The target was a four helix bundle protein from the Bacteroidota/Chlorobiota group: MSDLRDRTKRFALNVVHFCKTLPDTAECRVIRDQLLRSATSVGANYRAACHARSRKDFIAKLALVEEEADESQFWLELLDELDIGASDAGTELRNEAHQLASMIVASKKTARKNR

The starting design was a minibinder of 94 residues: DDEDDEDDEDDDDEEDDDEFQLFRRIAFIGGKITNAENNGNPTAEQLDKLEKELLDAKKWVKEHLPDNEDEMKDLLEEIDDQLKTVRKLKKKAQ

Predicted starting complex, target first:
């Protein structure tokens, strides 16, 4: 559905914008680079799931989305515990990553159930 | 405000299998239902749209798949389970 496709893309964009506000320190740079990779991968892999050509491929792409959303949560959690970045924006992104992962888990469960 | 377009999930070019398209749609609806449950504040409009999507899917299955195949039974069971959840959420929203 275009709703979730747009939502995962928007998540990736919002993470990019958040990362632009982070300080340019060594530890921040490492976490920022990891967060950017995982968050943009959420959007890219969801788009790949939308174009999957088999049940096996669809389930595999959903699993990648789940993993990257969960990883994004972890990097955002590290930034929060280090007091790096605007706390409200970081919390909103963590909540969104969690919600995206939960929706993907549900979709993956449904897809496996109907094999 | 966003017109874009969605060209998106327009899977008109998914010529592989209409059953696979439905399978994928049901899986994505499952994610939307979970989103509605987790947020705790789905609107009546959101829930009505989900119910309509499920009823349309159920109609398609009954019209296009043989009654006695295991795939039809599994799809109908999943659709009915999803409908039960959506209707429960609609009661809470009223």
């Amino acid at each position: 559905m275009s709703d979730l496709r747009d939502r995962t893309k928007r998540f990736a964009l919002n993470v990019v914008h958040f990362c632009k506000t982070l300080p340019d320190t060594a530890e921040c740079r490492v976490i920022r680079d990891q967060l950017l990779r995982s968050a943009t991968s959420v959007g890219a892999n969801y788009r790949a799931a939308c174009h999957a050509r088999s049940r096996k491929d669809f389930i595999a792409k959903l699993a990648l989305v789940e993993e990257e959303a969960d990883e994004s949560q972890f990097w955002l959690e590290l930034l929060d515990e280090l007091d790096i970045g605007a706390s409200d924006a970081g919390t909103e992104l963590r909540n969104e990553a969690h919600q995206l992962a939960s929706m993907i888990v549900a979709s993956k469960k449904t897809a496996r159930k109907n094999r | 405000d966003d017109e874009d377009d969605e060209d998106d999930e327009d899977d008109d070019d998914e010529e592989d299998d209409d059953e696979f398209q439905l399978f994928r749609r049901i899986a994505f609806i499952g994610g939307k239902i979970t989103n509605a449950e987790n947020n705790g504040n789905p609107t009546a409009e959101q829930l009505d749209k989900l119910e309509k999507e499920l009823l349309d899917a159920k109609k398609w299955v009954k019209e296009h798949l043989p009654d006695n195949e295991d795939e039809m039974k599994d799809l109908l069971e999943e659709i009915d389970d999803q409908l039960k959840t959506v209707r429960k959420l609609k009661k809470k929203a009223q």

The target site combined a largely nonpolar surface, including Tyr46, Cys50, Phe58, Met103 and Ala106, with the N-terminus and a basic stretch containing Arg53, Arg55 and Lys56. All structures and outcomes below were predicted rather than measured, and real binding may differ. Each step altered the template, the best binder so far. Initially this was the starting design, three helices preceded by an acidic tail, which could not be placed confidently on the target.

## Step 1: Glu6 and Phe28

Glu6 to Gln with Phe28 to Ile was expected to reduce affinity. The pair removed a tail charge and an aromatic ring from helix 1, but without a reliable pose no contact could explain the loss.

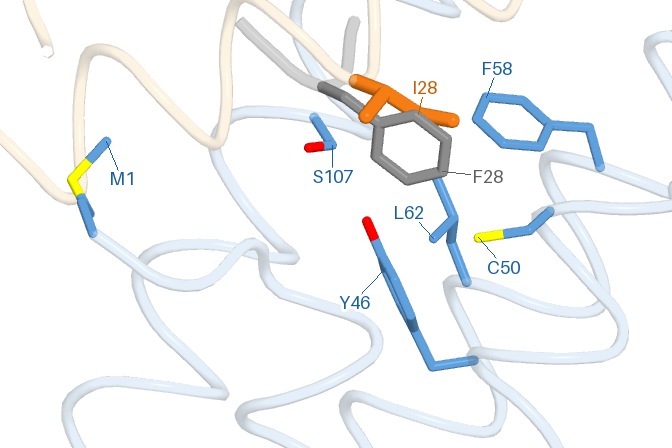
Phe28 to Ile near target Tyr46, Cys50 and Phe58, with the old side chain gray, the new one orange and target residues blue. Each close-up shows one of several predicted models, with close polar atoms joined by dashes; the text goes by what most predictions agree on, which may be fewer bonds.

## Step 2: Asp11

Asp11 to Ser left computed binding about the same. The tail lost one charge, and the binder's placement stayed uncertain.

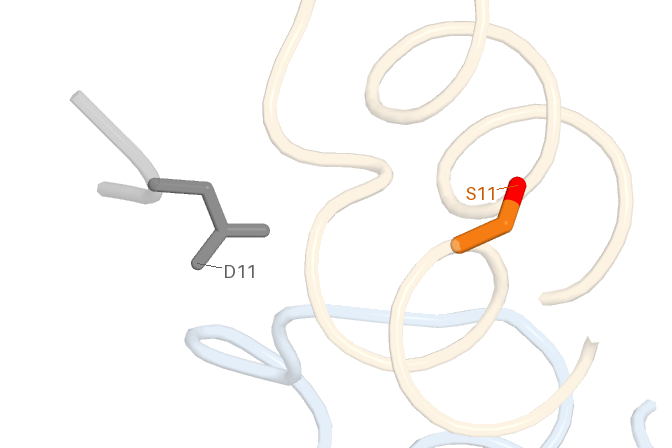
Asp11 to Ser, with the old binder overlaid on the new pose and no target residue nearby.

## Step 3: Glu9 and Ala27

Glu9 to Ile with Ala27 to Leu underperformed in silico. Adding hydrophobic bulk to the tail and helix 1 yielded no dependable pose, and the two effects could not be separated.

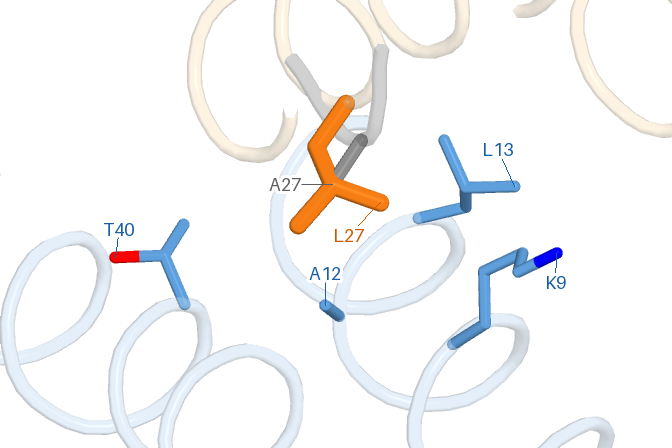
Ala27 to Leu, overlaid in the new pose near target Lys9, Ala12, Leu13 and Thr40.

## Step 4: Glu9

Glu9 to Asp had little effect on expected affinity. It shortened a tail side chain while keeping its charge, and the complex remained unresolved.

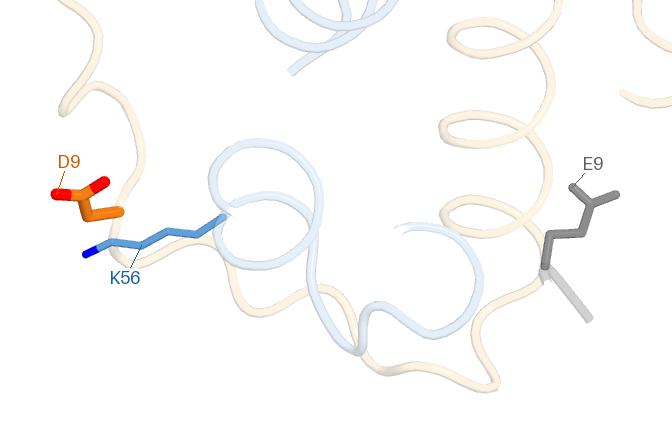
Glu9 to Asp, overlaid in the new pose near target Lys56.

## Step 5: Phe20 and Leu75

With Phe20 to Tyr and Leu75 to Ile, computed binding went down. Helix 1 gained a hydroxyl and helix 3 a beta-branched residue, but no trustworthy contacts showed which mattered.

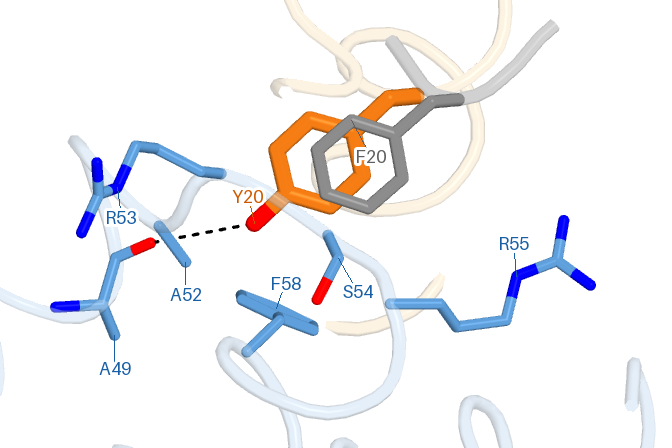
Phe20 to Tyr near target Ala52, Arg53, Ser54 and Arg55.

## Step 6: Asn39

Asn39 to Asp performed much like the template in silico. An extra negative charge on helix 1 did not settle the pose.

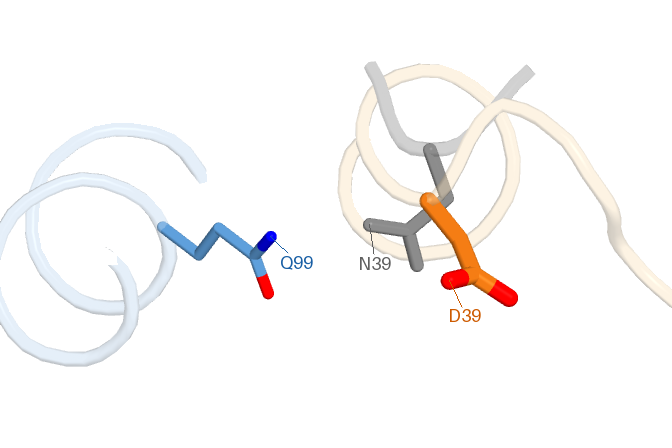
Asn39 to Asp near target Gln99.

## Step 7: Asp8

Asp8 to Pro was expected to leave affinity essentially unchanged. Proline restricts the backbone, but introducing it into the tail brought no defined interface.

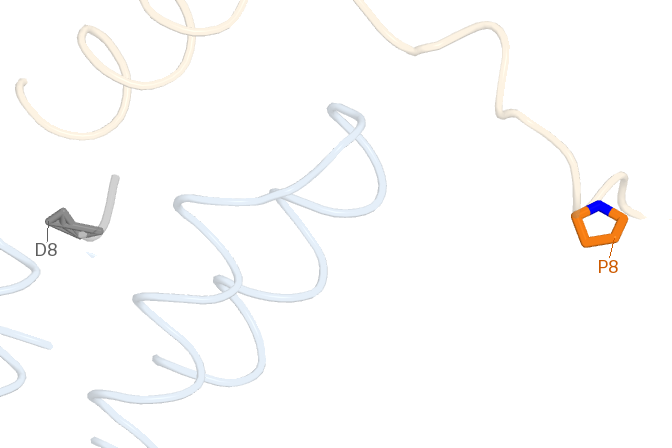
Asp8 to Pro, overlaid in the new pose with no target residue in range.

## Step 8: Glu6

After Glu6 to His, another tail substitution, computed binding held steady and placement remained doubtful. The starting design was still the template.

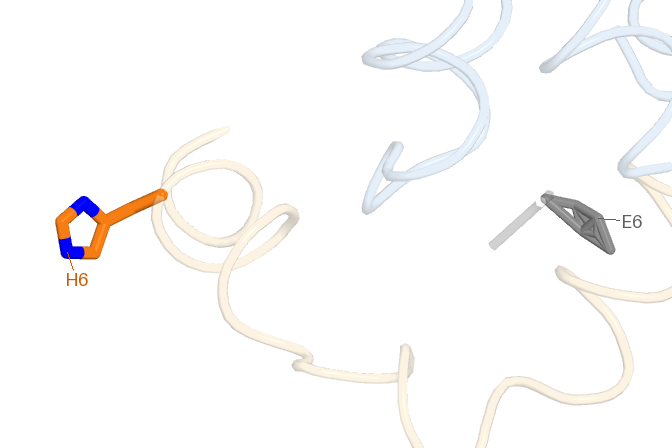
Glu6 to His, overlaid in the new pose with no target residue close by.

## Step 9: Phe23 and Asn35

Phe23 to Thr with Asn35 to Val underperformed in silico and was discarded. Both put beta-branched residues into helix 1, which may have destabilized it, although no reliable contacts were available to interpret.

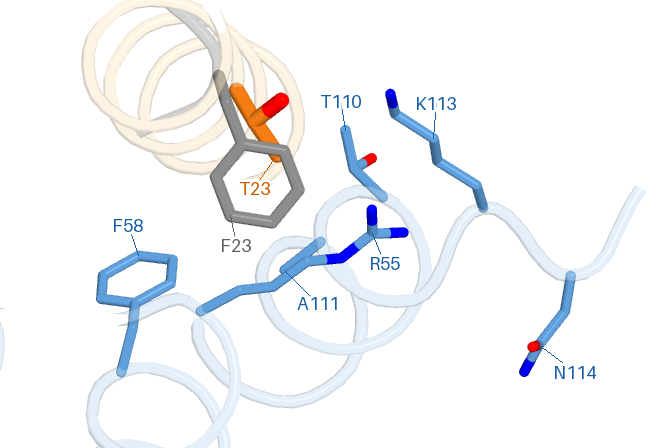
Phe23 to Thr near target Arg55, Phe58, Ala111 and Asn114.

## Step 10: Arg24

Arg24 to Lys was expected to enhance affinity greatly. The binder now adopted a well-defined pose, in which Lys24 on helix 1 hydrogen-bonded to the backbone of target Cys50 and Ala52 and lay against target Phe58. Both side chains are positive, so charge alone could not explain the gain. Lysine's compact ammonium group probably fitted among the carbonyls at the end of the target helix better than arginine's broad guanidinium. This variant became the template.

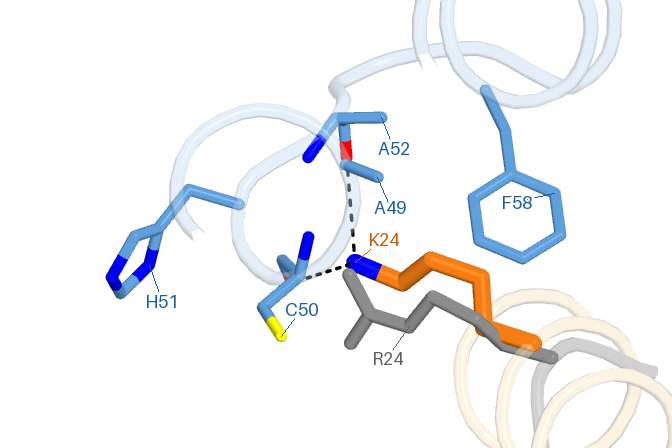
Arg24 to Lys near target Cys50, Ala52 and Phe58.

## Step 11: Gln46

With Gln46 to Asp, computed binding went up, and the substitution was kept. Neither residue at this position in binder helix 2 touched the target consistently at this stage, so the contacts left the gain unexplained.

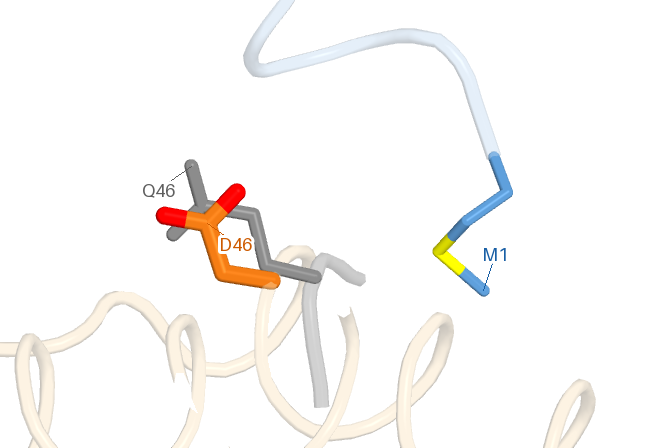
Gln46 to Asp near target Met1.

## Step 12: Phe28

Phe28 to Leu sent computed binding sharply down. From helix 1, the phenylalanine had rested against target Met1, Tyr46, Cys50 and Phe58, whereas leucine reached only Tyr46 and Phe58. A new contact between binder Ala27 and target Thr110 did not compensate. Leucine's particular shape may have suited this surface poorly in this template, and Phe28 was retained.

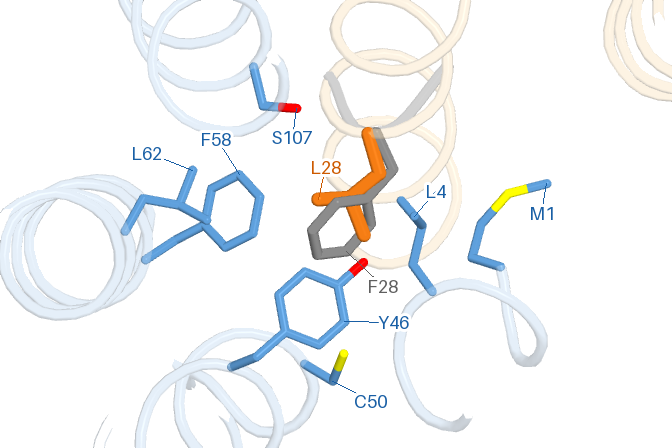
Phe28 to Leu near target Met1, Tyr46, Cys50 and Phe58.

## Step 13: Gly30 and Lys32

Gly30 to Ala with Lys32 to Tyr, both in helix 1, outperformed the template in silico. Glycine had only grazed target Ala106 and Thr110, while alanine's methyl group settled against both. Lys32 had contacted target Met1 and formed a salt bridge with target Asp3. Tyrosine gave up that bridge, kept the Met1 contact, added packing against target Leu4 and Met103, and hydrogen-bonded to the Leu4 backbone. Elsewhere, binder Glu78 lost contact with target Asn114.

Broader nonpolar packing and alanine's preference for helices plausibly outweighed the losses, though neither substitution was tested alone. Both were carried forward.

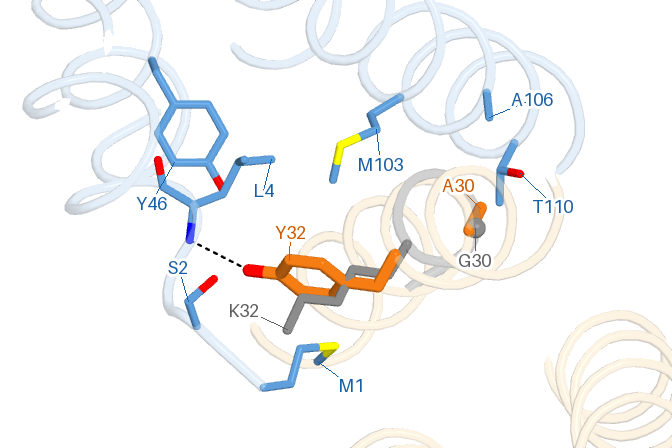
Gly30 to Ala and Lys32 to Tyr near target Met1, Leu4, Met103, Ala106 and Thr110.

## Step 14: Ile26

Ile26 to Val made no appreciable difference to expected affinity and was not adopted. Either side chain merely brushed target Thr110, suggesting a peripheral position on helix 1. Contacts that binder Asp46 and Leu50 had by then formed with target Met1 disappeared without evident cost.

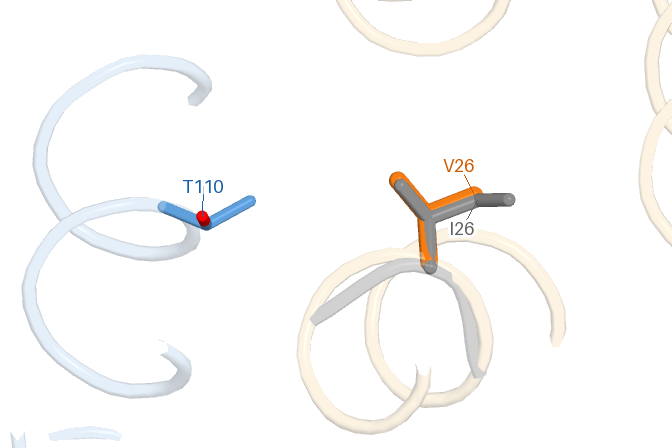
Ile26 to Val near target Thr110.

## Step 15: Lys24

Lys24 to Gly was expected to reduce affinity severely. Glycine had no side chain to reach the backbone of target Cys50 and Ala52 or to cover target Phe58, and the binder could no longer be placed reliably. Together with the arginine result, this suggested that lysine served as a specific anchor, although glycine may also have loosened the helix. Lys24 stayed.

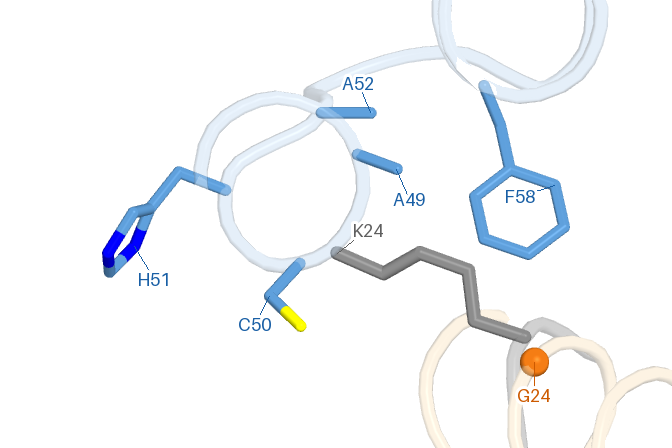
Lys24 to Gly near target Cys50, Ala52 and Phe58.

## Step 16: Asp11

Asp11 to Leu roughly matched the template in silico and was not kept. The aspartate had leaned on target Lys56, while leucine found no lasting partner, so this tail contact probably contributed little.

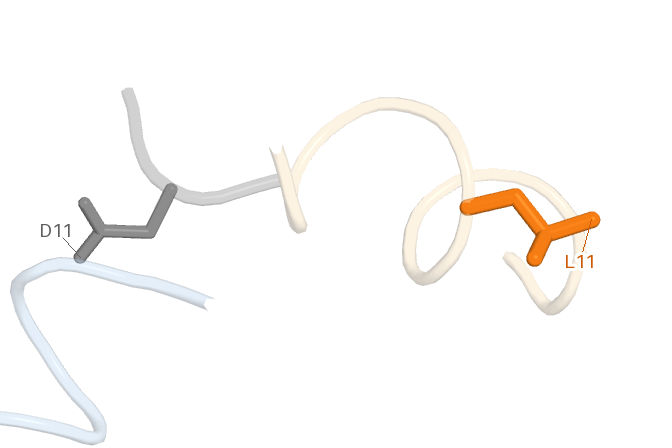
Asp11 to Leu, overlaid in the new pose with no target residue nearby.

## Step 17: Phe28

Phe28 to Val left computed binding about level, and the template stood. The ring's packing against target Tyr46, Cys50 and Phe58 gave way to glancing contacts with target Leu4, Tyr46 and Ser107. Binder Asp74 gained a contact with target Asn114, while binder Tyr32 lost its packing against target Leu4. An aromatic ring thus appeared dispensable here. The contacts did not explain why valine was tolerated when leucine was not, and the two were tested on different templates.

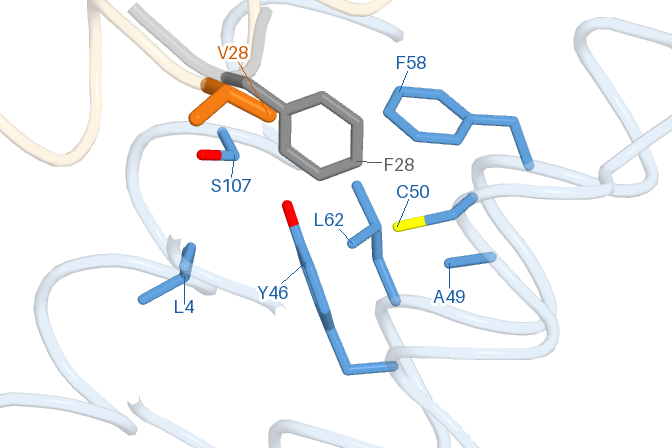
Phe28 to Val near target Leu4, Tyr46, Cys50, Phe58 and Ser107.

## The final design

The best design carried Arg24 to Lys, Gly30 to Ala, Lys32 to Tyr and Gln46 to Asp, had a confidently predicted interface, and far outperformed the start in silico: DDEDDEDDEDDDDEEDDDEFQLFKRIAFIAGYITNAENNGNPTAEDLDKLEKELLDAKKWVKEHLPDNEDEMKDLLEEIDDQLKTVRKLKKKAQ

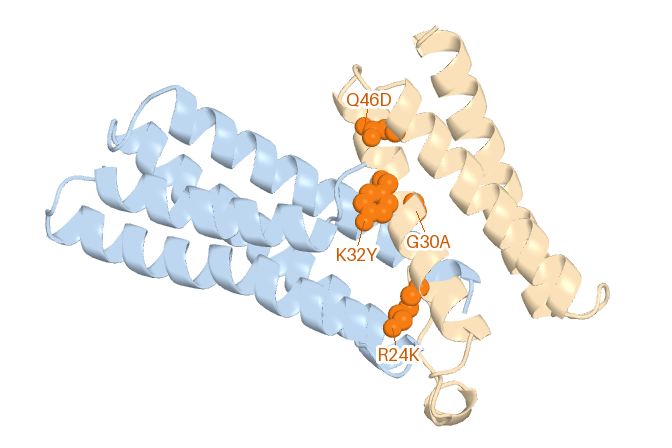
The final complex, with the target pale blue, the binder pale orange and side chains that differ from the start as orange spheres.

The predictions favored an interface carried by binder helix 1. Their clearest preference was for lysine at position 24, bonding to the backbone of target Cys50 and Ala52. They also favored, as a pair, a small nonpolar residue at position 30 facing target Ala106 and Thr110 and a tyrosine at position 32 reaching target Leu4 and Met103.

Binder Phe23, Ala27 and Phe28 surrounded target Phe58 with nonpolar side chains, and binder Phe20 lay along target residues 52 to 55. Substitutions at binder positions 20, 23 and 27 were tried only in pairs that underperformed, so the case for preserving each was tentative. Binder Glu15 and Glu71 formed salt bridges with target Arg55, suggesting a role for acidic residues there, though neither was varied.

Single substitutions in the tail offered little. The predictions argued most strongly against arginine or glycine at binder position 24 and leucine at position 28, where phenylalanine or, in the final template, valine sustained computed binding.